Side-chain changes in a minibinder against the acetylase RimI-like enzyme

The target was a ribosomal protein S18 acetylase RimI-like enzyme from Actinomycetes.

Target sequence: MISGLSLPVVVSARGADVLVRRAVPDDLHAVIRLLADDPVSAGRGDVAGDEDVDAYASALGRIVDDPSNDLVVAQDRDGAVVGTLQLTVVPGMARRGSTRLLVEAVRVASTERSSGIGSALMRWVVDGAAVELRTPLVQLTSDAARTDAHRFYLRLGFVDSHVGFKYAVTLPDSPSR

Starting binder sequence: SFKKRVALYKNPEYQRLTKQWFATFQKVEAARKSGDGKADPKDVARLKRLEEQAAAIKKKVLQ

Structure prediction before any mutation:
Amino acid sequence: MISGLSLPVVVSARGADVLVRRAVPDDLHAVIRLLADDPVSAGRGDVAGDEDVDAYASALGRIVDDPSNDLVVAQDRDGAVVGTLQLTVVPGMARRGSTRLLVEAVRVASTERSSGIGSALMRWVVDGAAVELRTPLVQLTSDAARTDAHRFYLRLGFVDSHVGFKYAVTLPDSPSR
Amino acid sequence: SFKKRVALYKNPEYQRLTKQWFATFQKVEAARKSGDGKADPKDVARLKRLEEQAAAIKKKVLQ
Repeated sequence: MISGLSLPVVVSARGADVLVRRAVPDDLHAVIRLLADDPVSAGRGDVAGDEDVDAYASALGRIVDDPSNDLVVAQDRDGAVVGTLQLTVVPGMARRGSTRLLVEAVRVASTERSSGIGSALMRWVVDGAAVELRTPLVQLTSDAARTDAHRFYLRLGFVDSHVGFKYAVTLPDSPSR
Repeated sequence: SFKKRVALYKNPEYQRLTKQWFATFQKVEAARKSGDGKADPKDVARLKRLEEQAAAIKKKVLQ
């Protein structure tokens, strides 16, 4: 289970070491800023703002409360949160019932994108977390517009063997009872 | 330093307080989205207490 991961840990990036750890409430605004500091999400109208704080706090609470899920942050020596990603352990019936480690919402602060923090985080995921969790497959999807990210994951050894499909569902208002 | 931050984020009481904050916040937000849109004052007060308790541990450990 994600709750059993050996965290916090210090990982080495080319430009500086970072502390990798589980997110806490104090991280909320920093995480929102990292999500907003992403031009691809902004182009979709999927932009985090301060008026969304309560929605993000509720979502983070649901993630942390789920034993198969967590949000991870990278914190520099000065205490700034400079990266984040979400991990989900997904049981599956396919591949003889094998378990996957799903990675989502990978963000690195724009001021740190040349520092190697993204590489250090993802190497920790594939060489550290996945091994400890005994998840033989690490899976992610990346927006088609993120061509630099696609090249980055390919260099790390990910394969782009699948196509992602999204369907927008129209939901009714909360039920009256 | 990283050593002090490792000690903070491994501290069991700090972990407990931060998890309780998330659970309490979810109750407050659910109440604000239903009924008359008002959260239970006891839950709002609990959020503040949890924040203060977590901050005290943070200060003690990081000093």

All structures and outcomes below were computed predictions, and none was confirmed by experiment.

1. The first candidate carried F2Y in the binder's first helix and was predicted to be severely damaging. F2 had rested against target V10, D17, V18, L19, D76 and R77, but with tyrosine the binder could not be placed reliably. The only addition was a hydroxyl group, which may have been costly to bury beside the target's valines and leucine. The starting sequence remained the working design.

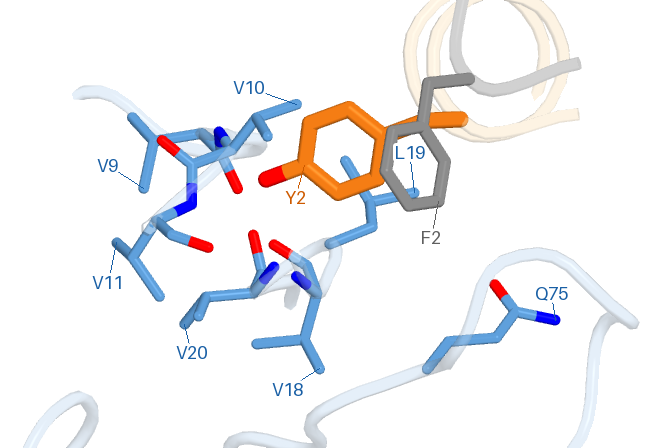
Binder change F2Y overlaid on the earlier pose, with the old side chain in gray, the new one in orange and target residues, including V10, V18 and L19, in blue. Only one of the repeated predictions is pictured each time, with dashes for its possible hydrogen bonds; the discussion ignores those that don't recur across predictions.

2. K10A, also in the first helix, brought a large predicted gain. Alanine touched target P8, as lysine had. Nearby, binder V6 gained contact with target L19, while binder R5 lost a hydrogen bond to the backbone of target D76. Alanine favors helices, and its methyl group may have suited the nonpolar proline ring better than a long, charged chain did. This candidate became the working design.

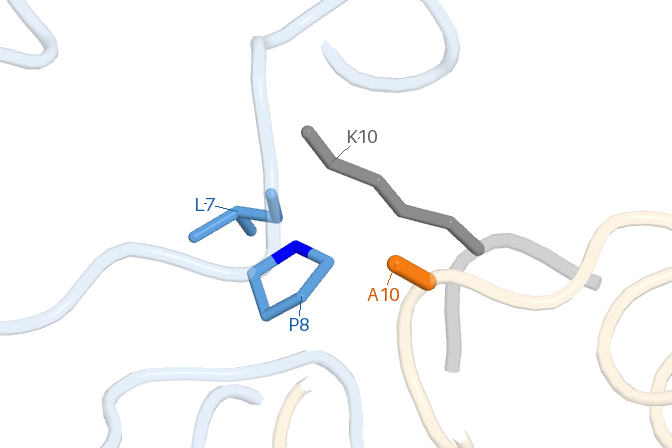
Binder change K10A beside target L7 and P8.

3. Y14K+K58Y, in the second and third helices, was predicted to destabilize the complex greatly. Binder Y14 had only grazed target V24 and D26, whereas binder K58 had formed a salt bridge with that aspartate. The candidate had no dependable binding mode. Removing the charge pair was a plausible cause, but neither change was tested alone, and neither was kept.

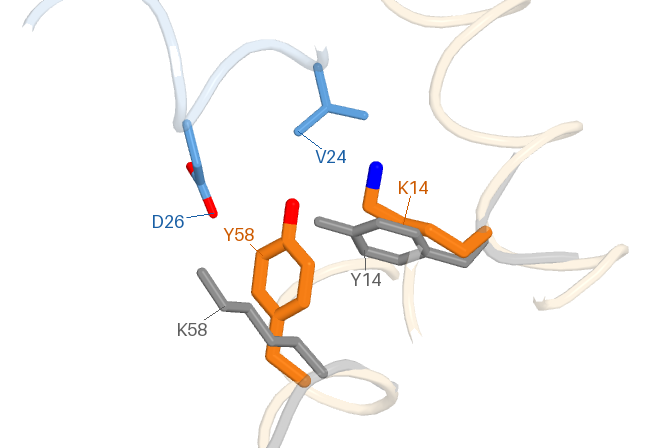
Binder changes Y14K+K58Y superimposed on the earlier pose, near target V24 and D26.

4. With V6D+Y9F, the design was expected to be a much weaker binder. Binder V6 had touched target L19, and binder Y9 had lain against target P8, L19, R21 and V24. Afterwards the binder's position was uncertain. A charge beside the target leucine, the loss of the tyrosine hydroxyl, or both could have been responsible. The working design stayed as it was.

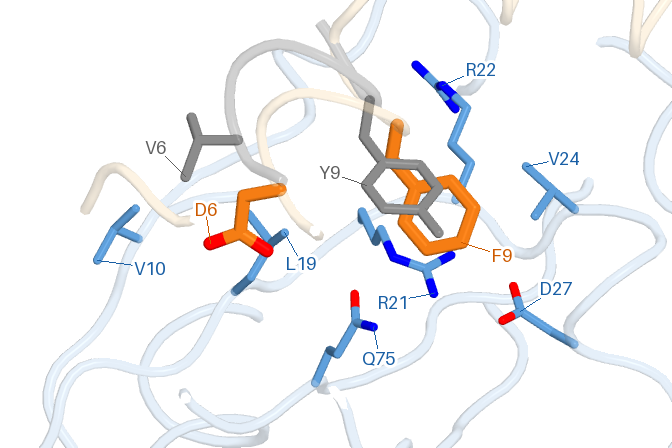
Binder changes V6D+Y9F laid over the earlier pose, with target L19, R21 and V24.

5. E29D shortened an acidic side chain in the second helix, and the modelled interface improved. Binder E29 had sat close to target D54, an unfavorable pairing of negative charges. In this model the aspartate avoided that approach and formed a hydrogen bond with target S58. Since the charge was unchanged, the benefit probably came from a reach better matched to the serine. E29D joined K10A in the working design.

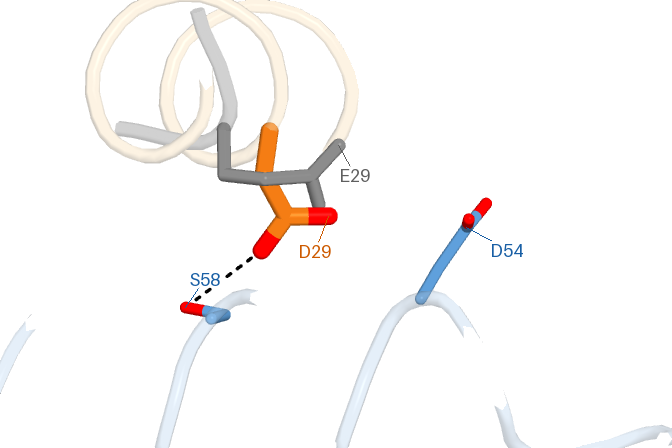
Binder change E29D with target D54 and S58.

6. F22Y+F25Y gave a large predicted loss. In the second helix, binder Y22 kept the phenylalanine's contacts with target V24, P25, L60, G61 and V64, while binder Y25 stayed against target A57 and S58 but lost D54. Burying a hydroxyl in the largely nonpolar patch around binder position 22 may have been costly, although the two effects could not be separated. Both phenylalanines were retained.

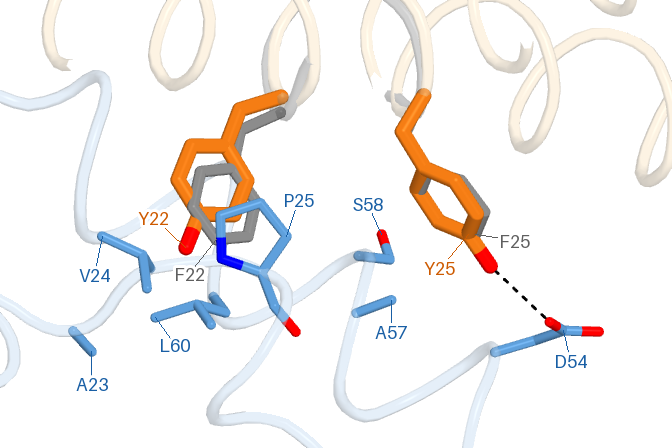
Binder changes F22Y+F25Y among target V24, P25, D54, A57, S58 and L60.

7. The combination F2W+F25R was predicted to be damaging. Binder W2 kept the contacts of F2 and added target D76, and binder R5 gained a hydrogen bond to that residue's backbone and side-chain packing against target R77. Binder R25 formed a salt bridge with target D54 but gave up the ring's fit against target D54, A57 and S58. The new polar contacts apparently did not repay what was lost, and the candidate was set aside.

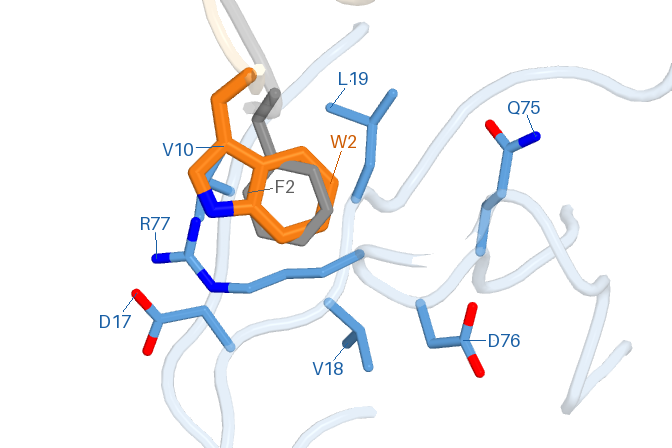
Binder change F2W near target V10, L19, D76 and R77.

8. F2W alone was predicted to be tolerated, with no clear difference from the working design. Binder W2 and R5 gained the same contacts as in the previous candidate, which pointed to F25R as the source of that loss. Because the bulky tryptophan fitted, the earlier trouble with F2Y probably lay in the placement of its hydroxyl more than in size. The working design kept F2.

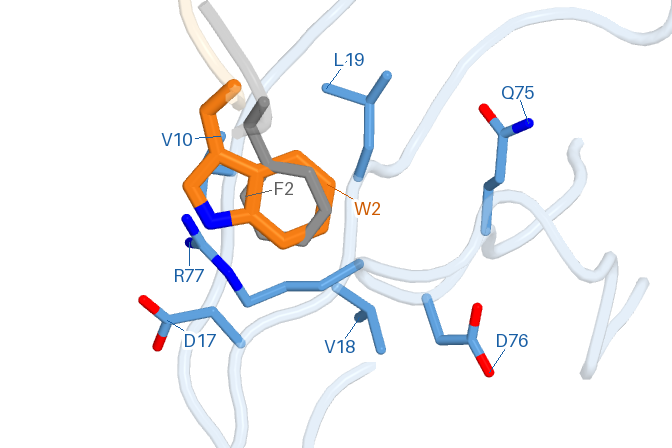
Binder change F2W with target V10, D17, V18, L19, D76 and R77.

9. R5Y+Q26M was predicted to stabilize the complex. Binder Y5 gave up the arginine's hydrogen bond to the backbone of target R77, kept contact with target G79 and added Q75. Binder M26 lay against target G61 and R62 as glutamine had, without the hydrogen bonds to their backbone. Elsewhere, binder W21 reached target L28, and binder D29 came close to the like charge of target D54. Less polar packing may have been worth more here than hydrogen bonds that compete with water, though neither change could be credited alone. Both entered the working design.

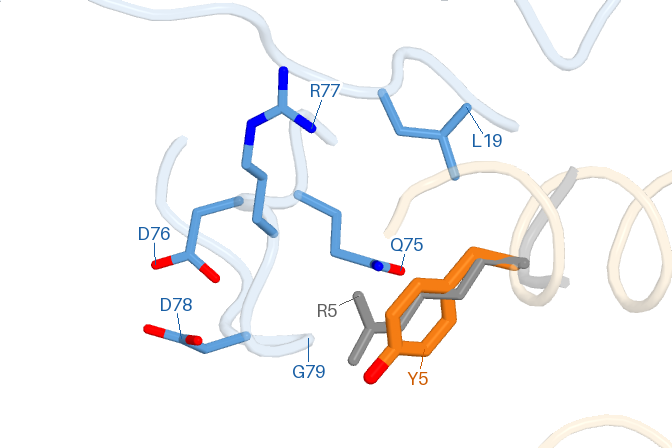
Binder change R5Y beside target Q75, R77 and G79.

10. The candidate with Y9K was expected to be a far weaker binder. The ring of binder Y9 had contacted target P8, R21 and V24, and with lysine no convincing arrangement of the complex emerged. A flexible, positive chain probably replaced the flat ring poorly and may also have been repelled by target R21. The change was dropped.

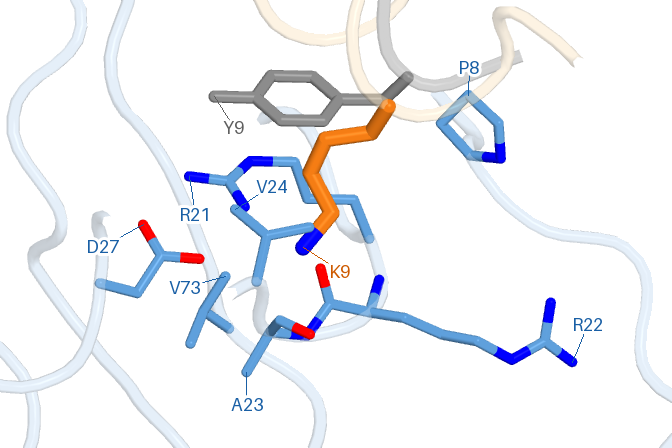
Binder change Y9K overlaid on the earlier pose, near target P8, R21 and V24.

11. With F25L, the modelled interface deteriorated. Binder F25 had spanned target D54, A57 and S58, but leucine reached only A57, and binder W21 lost its own contact with that alanine. Hydrophobic character alone thus seemed insufficient, and this stretch of target helix appeared to favor the breadth of a phenyl ring. F25 stayed in the working design.

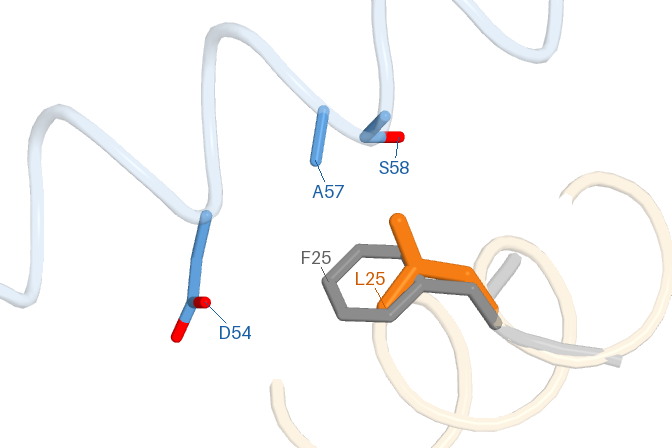
Binder change F25L facing target D54, A57 and S58.

12. F22W resulted in a predicted loss. Tryptophan still met target P25, L60, G61 and V64, but no longer V24. Binder W21 also lost target L28 and A57, and binder F25 lost target D54, although binder K33 gained a hydrogen bond to target S58. The larger ring seemed to disturb the fit of its neighbors, and it was not carried forward.

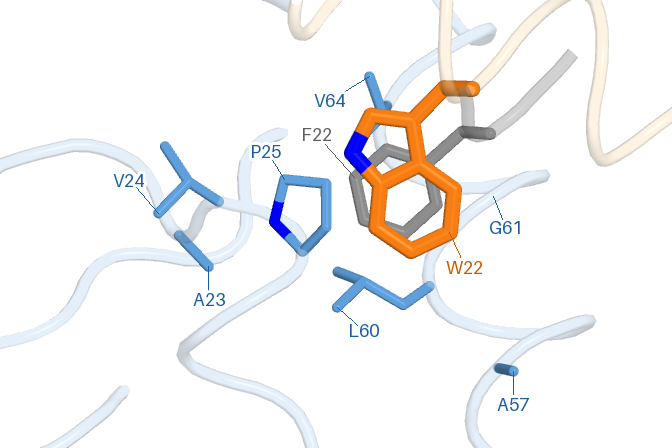
Binder change F22W among target V24, P25, L60, G61 and V64.

13. Y9R+A10G was predicted to be highly damaging. Binder Y9 and A10 had both touched target P8, with the tyrosine also meeting target R21 and V24, but the candidate could not be positioned with confidence. Arginine may have shared lysine's difficulty beside target R21, and glycine may have loosened the helix while removing a contacting methyl group. Their shares were unknown, and both were discarded.

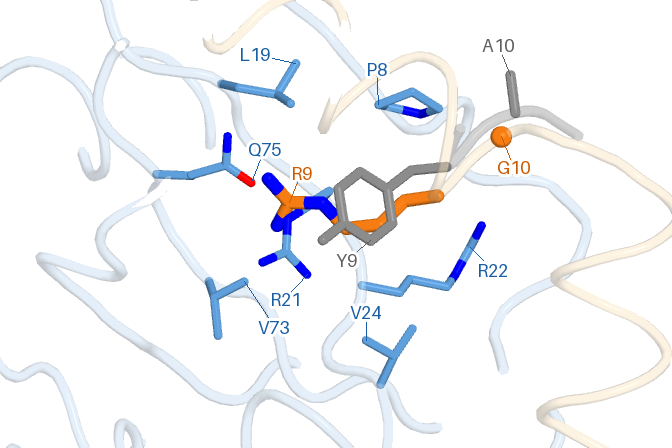
Binder changes Y9R+A10G superimposed on the earlier pose, with target P8, R21 and V24.

14. Y9H left predicted binding about the same. Histidine preserved the contacts with target P8, R21 and V24 and added a hydrogen bond to that arginine, while binder Y5 picked up target D78. Set against Y9K, this suggested that a flat aromatic ring was the useful feature at binder position 9. The extra contacts brought no clear advantage, so the tyrosine remained.

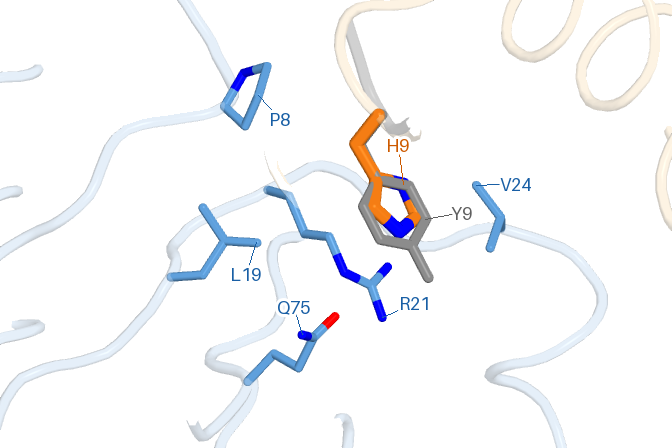
Binder change Y9H next to target P8, R21 and V24.

15. K19Y, in the second helix, was predicted to be neutral. Like lysine, tyrosine lay against target M1 and V64, and it added a hydrogen bond to target D65. Meanwhile binder W21 lost contact with target L28. These effects may have cancelled out, or the position may simply have been permissive. The working design kept K19.

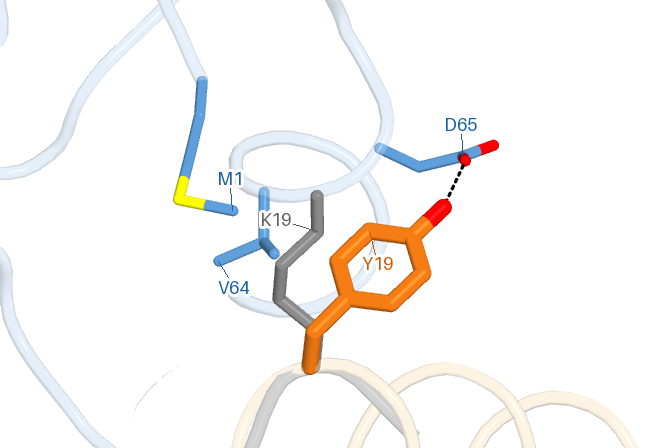
Binder change K19Y with target M1, V64 and D65.

16. After G35S, in a binder loop, the modelled interface was about as favorable as before. Glycine had made no consistent contact with the target, and serine only brushed target R177, while binder W21 again lost target L28. The position was probably too peripheral to matter much, and the change was not adopted.

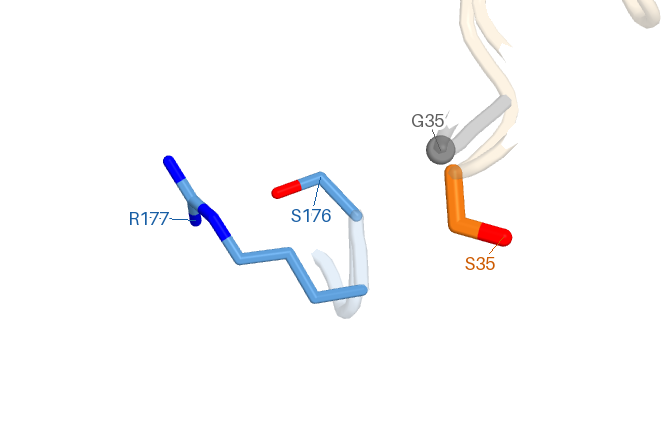
Binder change G35S near target S176 and R177.

17. D29P was predicted to destabilize the complex. Proline removed the like-charge pairing with target D54, but it also lost the hydrogen bond to target S58, which it scarcely reached, and binder W21 lost target L28. The missing bond and proline's tendency to distort a helix probably outweighed any relief from repulsion. The binder kept D29.

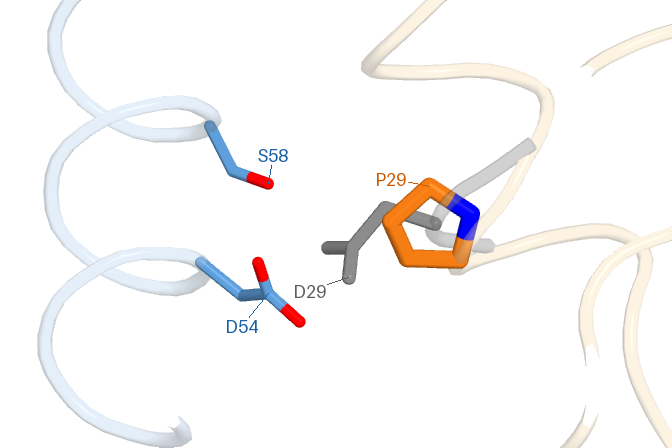
Binder change D29P beside target D54 and S58.

The best design overall was candidate 9, which carried R5Y+K10A+Q26M+E29D relative to the start. It was expected to be a much stronger binder than the starting design, and its interface was modelled with confidence.

Final binder sequence: SFKKYVALYANPEYQRLTKQWFATFMKVDAARKSGDGKADPKDVARLKRLEEQAAAIKKKVLQ

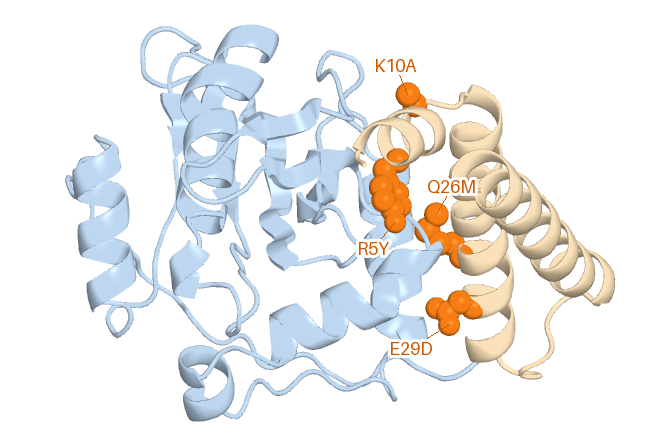
The whole final complex, with the target in pale blue, the binder in pale orange and the side chains that differ from the start as orange spheres.

Against this target, the predictions favored aromatic rings on the binder's first two helices. In the first, they favored phenylalanine or tryptophan at position 2, against the target strands bearing V10 and L19, and tyrosine or histidine at position 9, against target P8, R21 and V24. Alongside, binder position 10 did far better with a small alanine than with lysine. In the second helix, phenylalanine was preferred both at position 22, in the nonpolar patch around target V24, P25 and L60, and at position 25, across target D54, A57 and S58. Binder T18 and W21 also met target P25 but were never varied.

Around that core, the predictions favored binder Y5 and M26, tested only together, and a short aspartate at binder position 29 that could hydrogen-bond to target S58. The salt bridge from binder K58 to target D26 seemed worth keeping, though its value was not isolated. The binder changes to avoid were tyrosine at position 2, a positive chain at 9, tryptophan at 22, leucine or arginine at 25, tyrosines at 22 and 25 together, and proline at 29. An added hydrogen bond or salt bridge did not ensure a predicted gain, especially when it came at the cost of a well-fitted ring.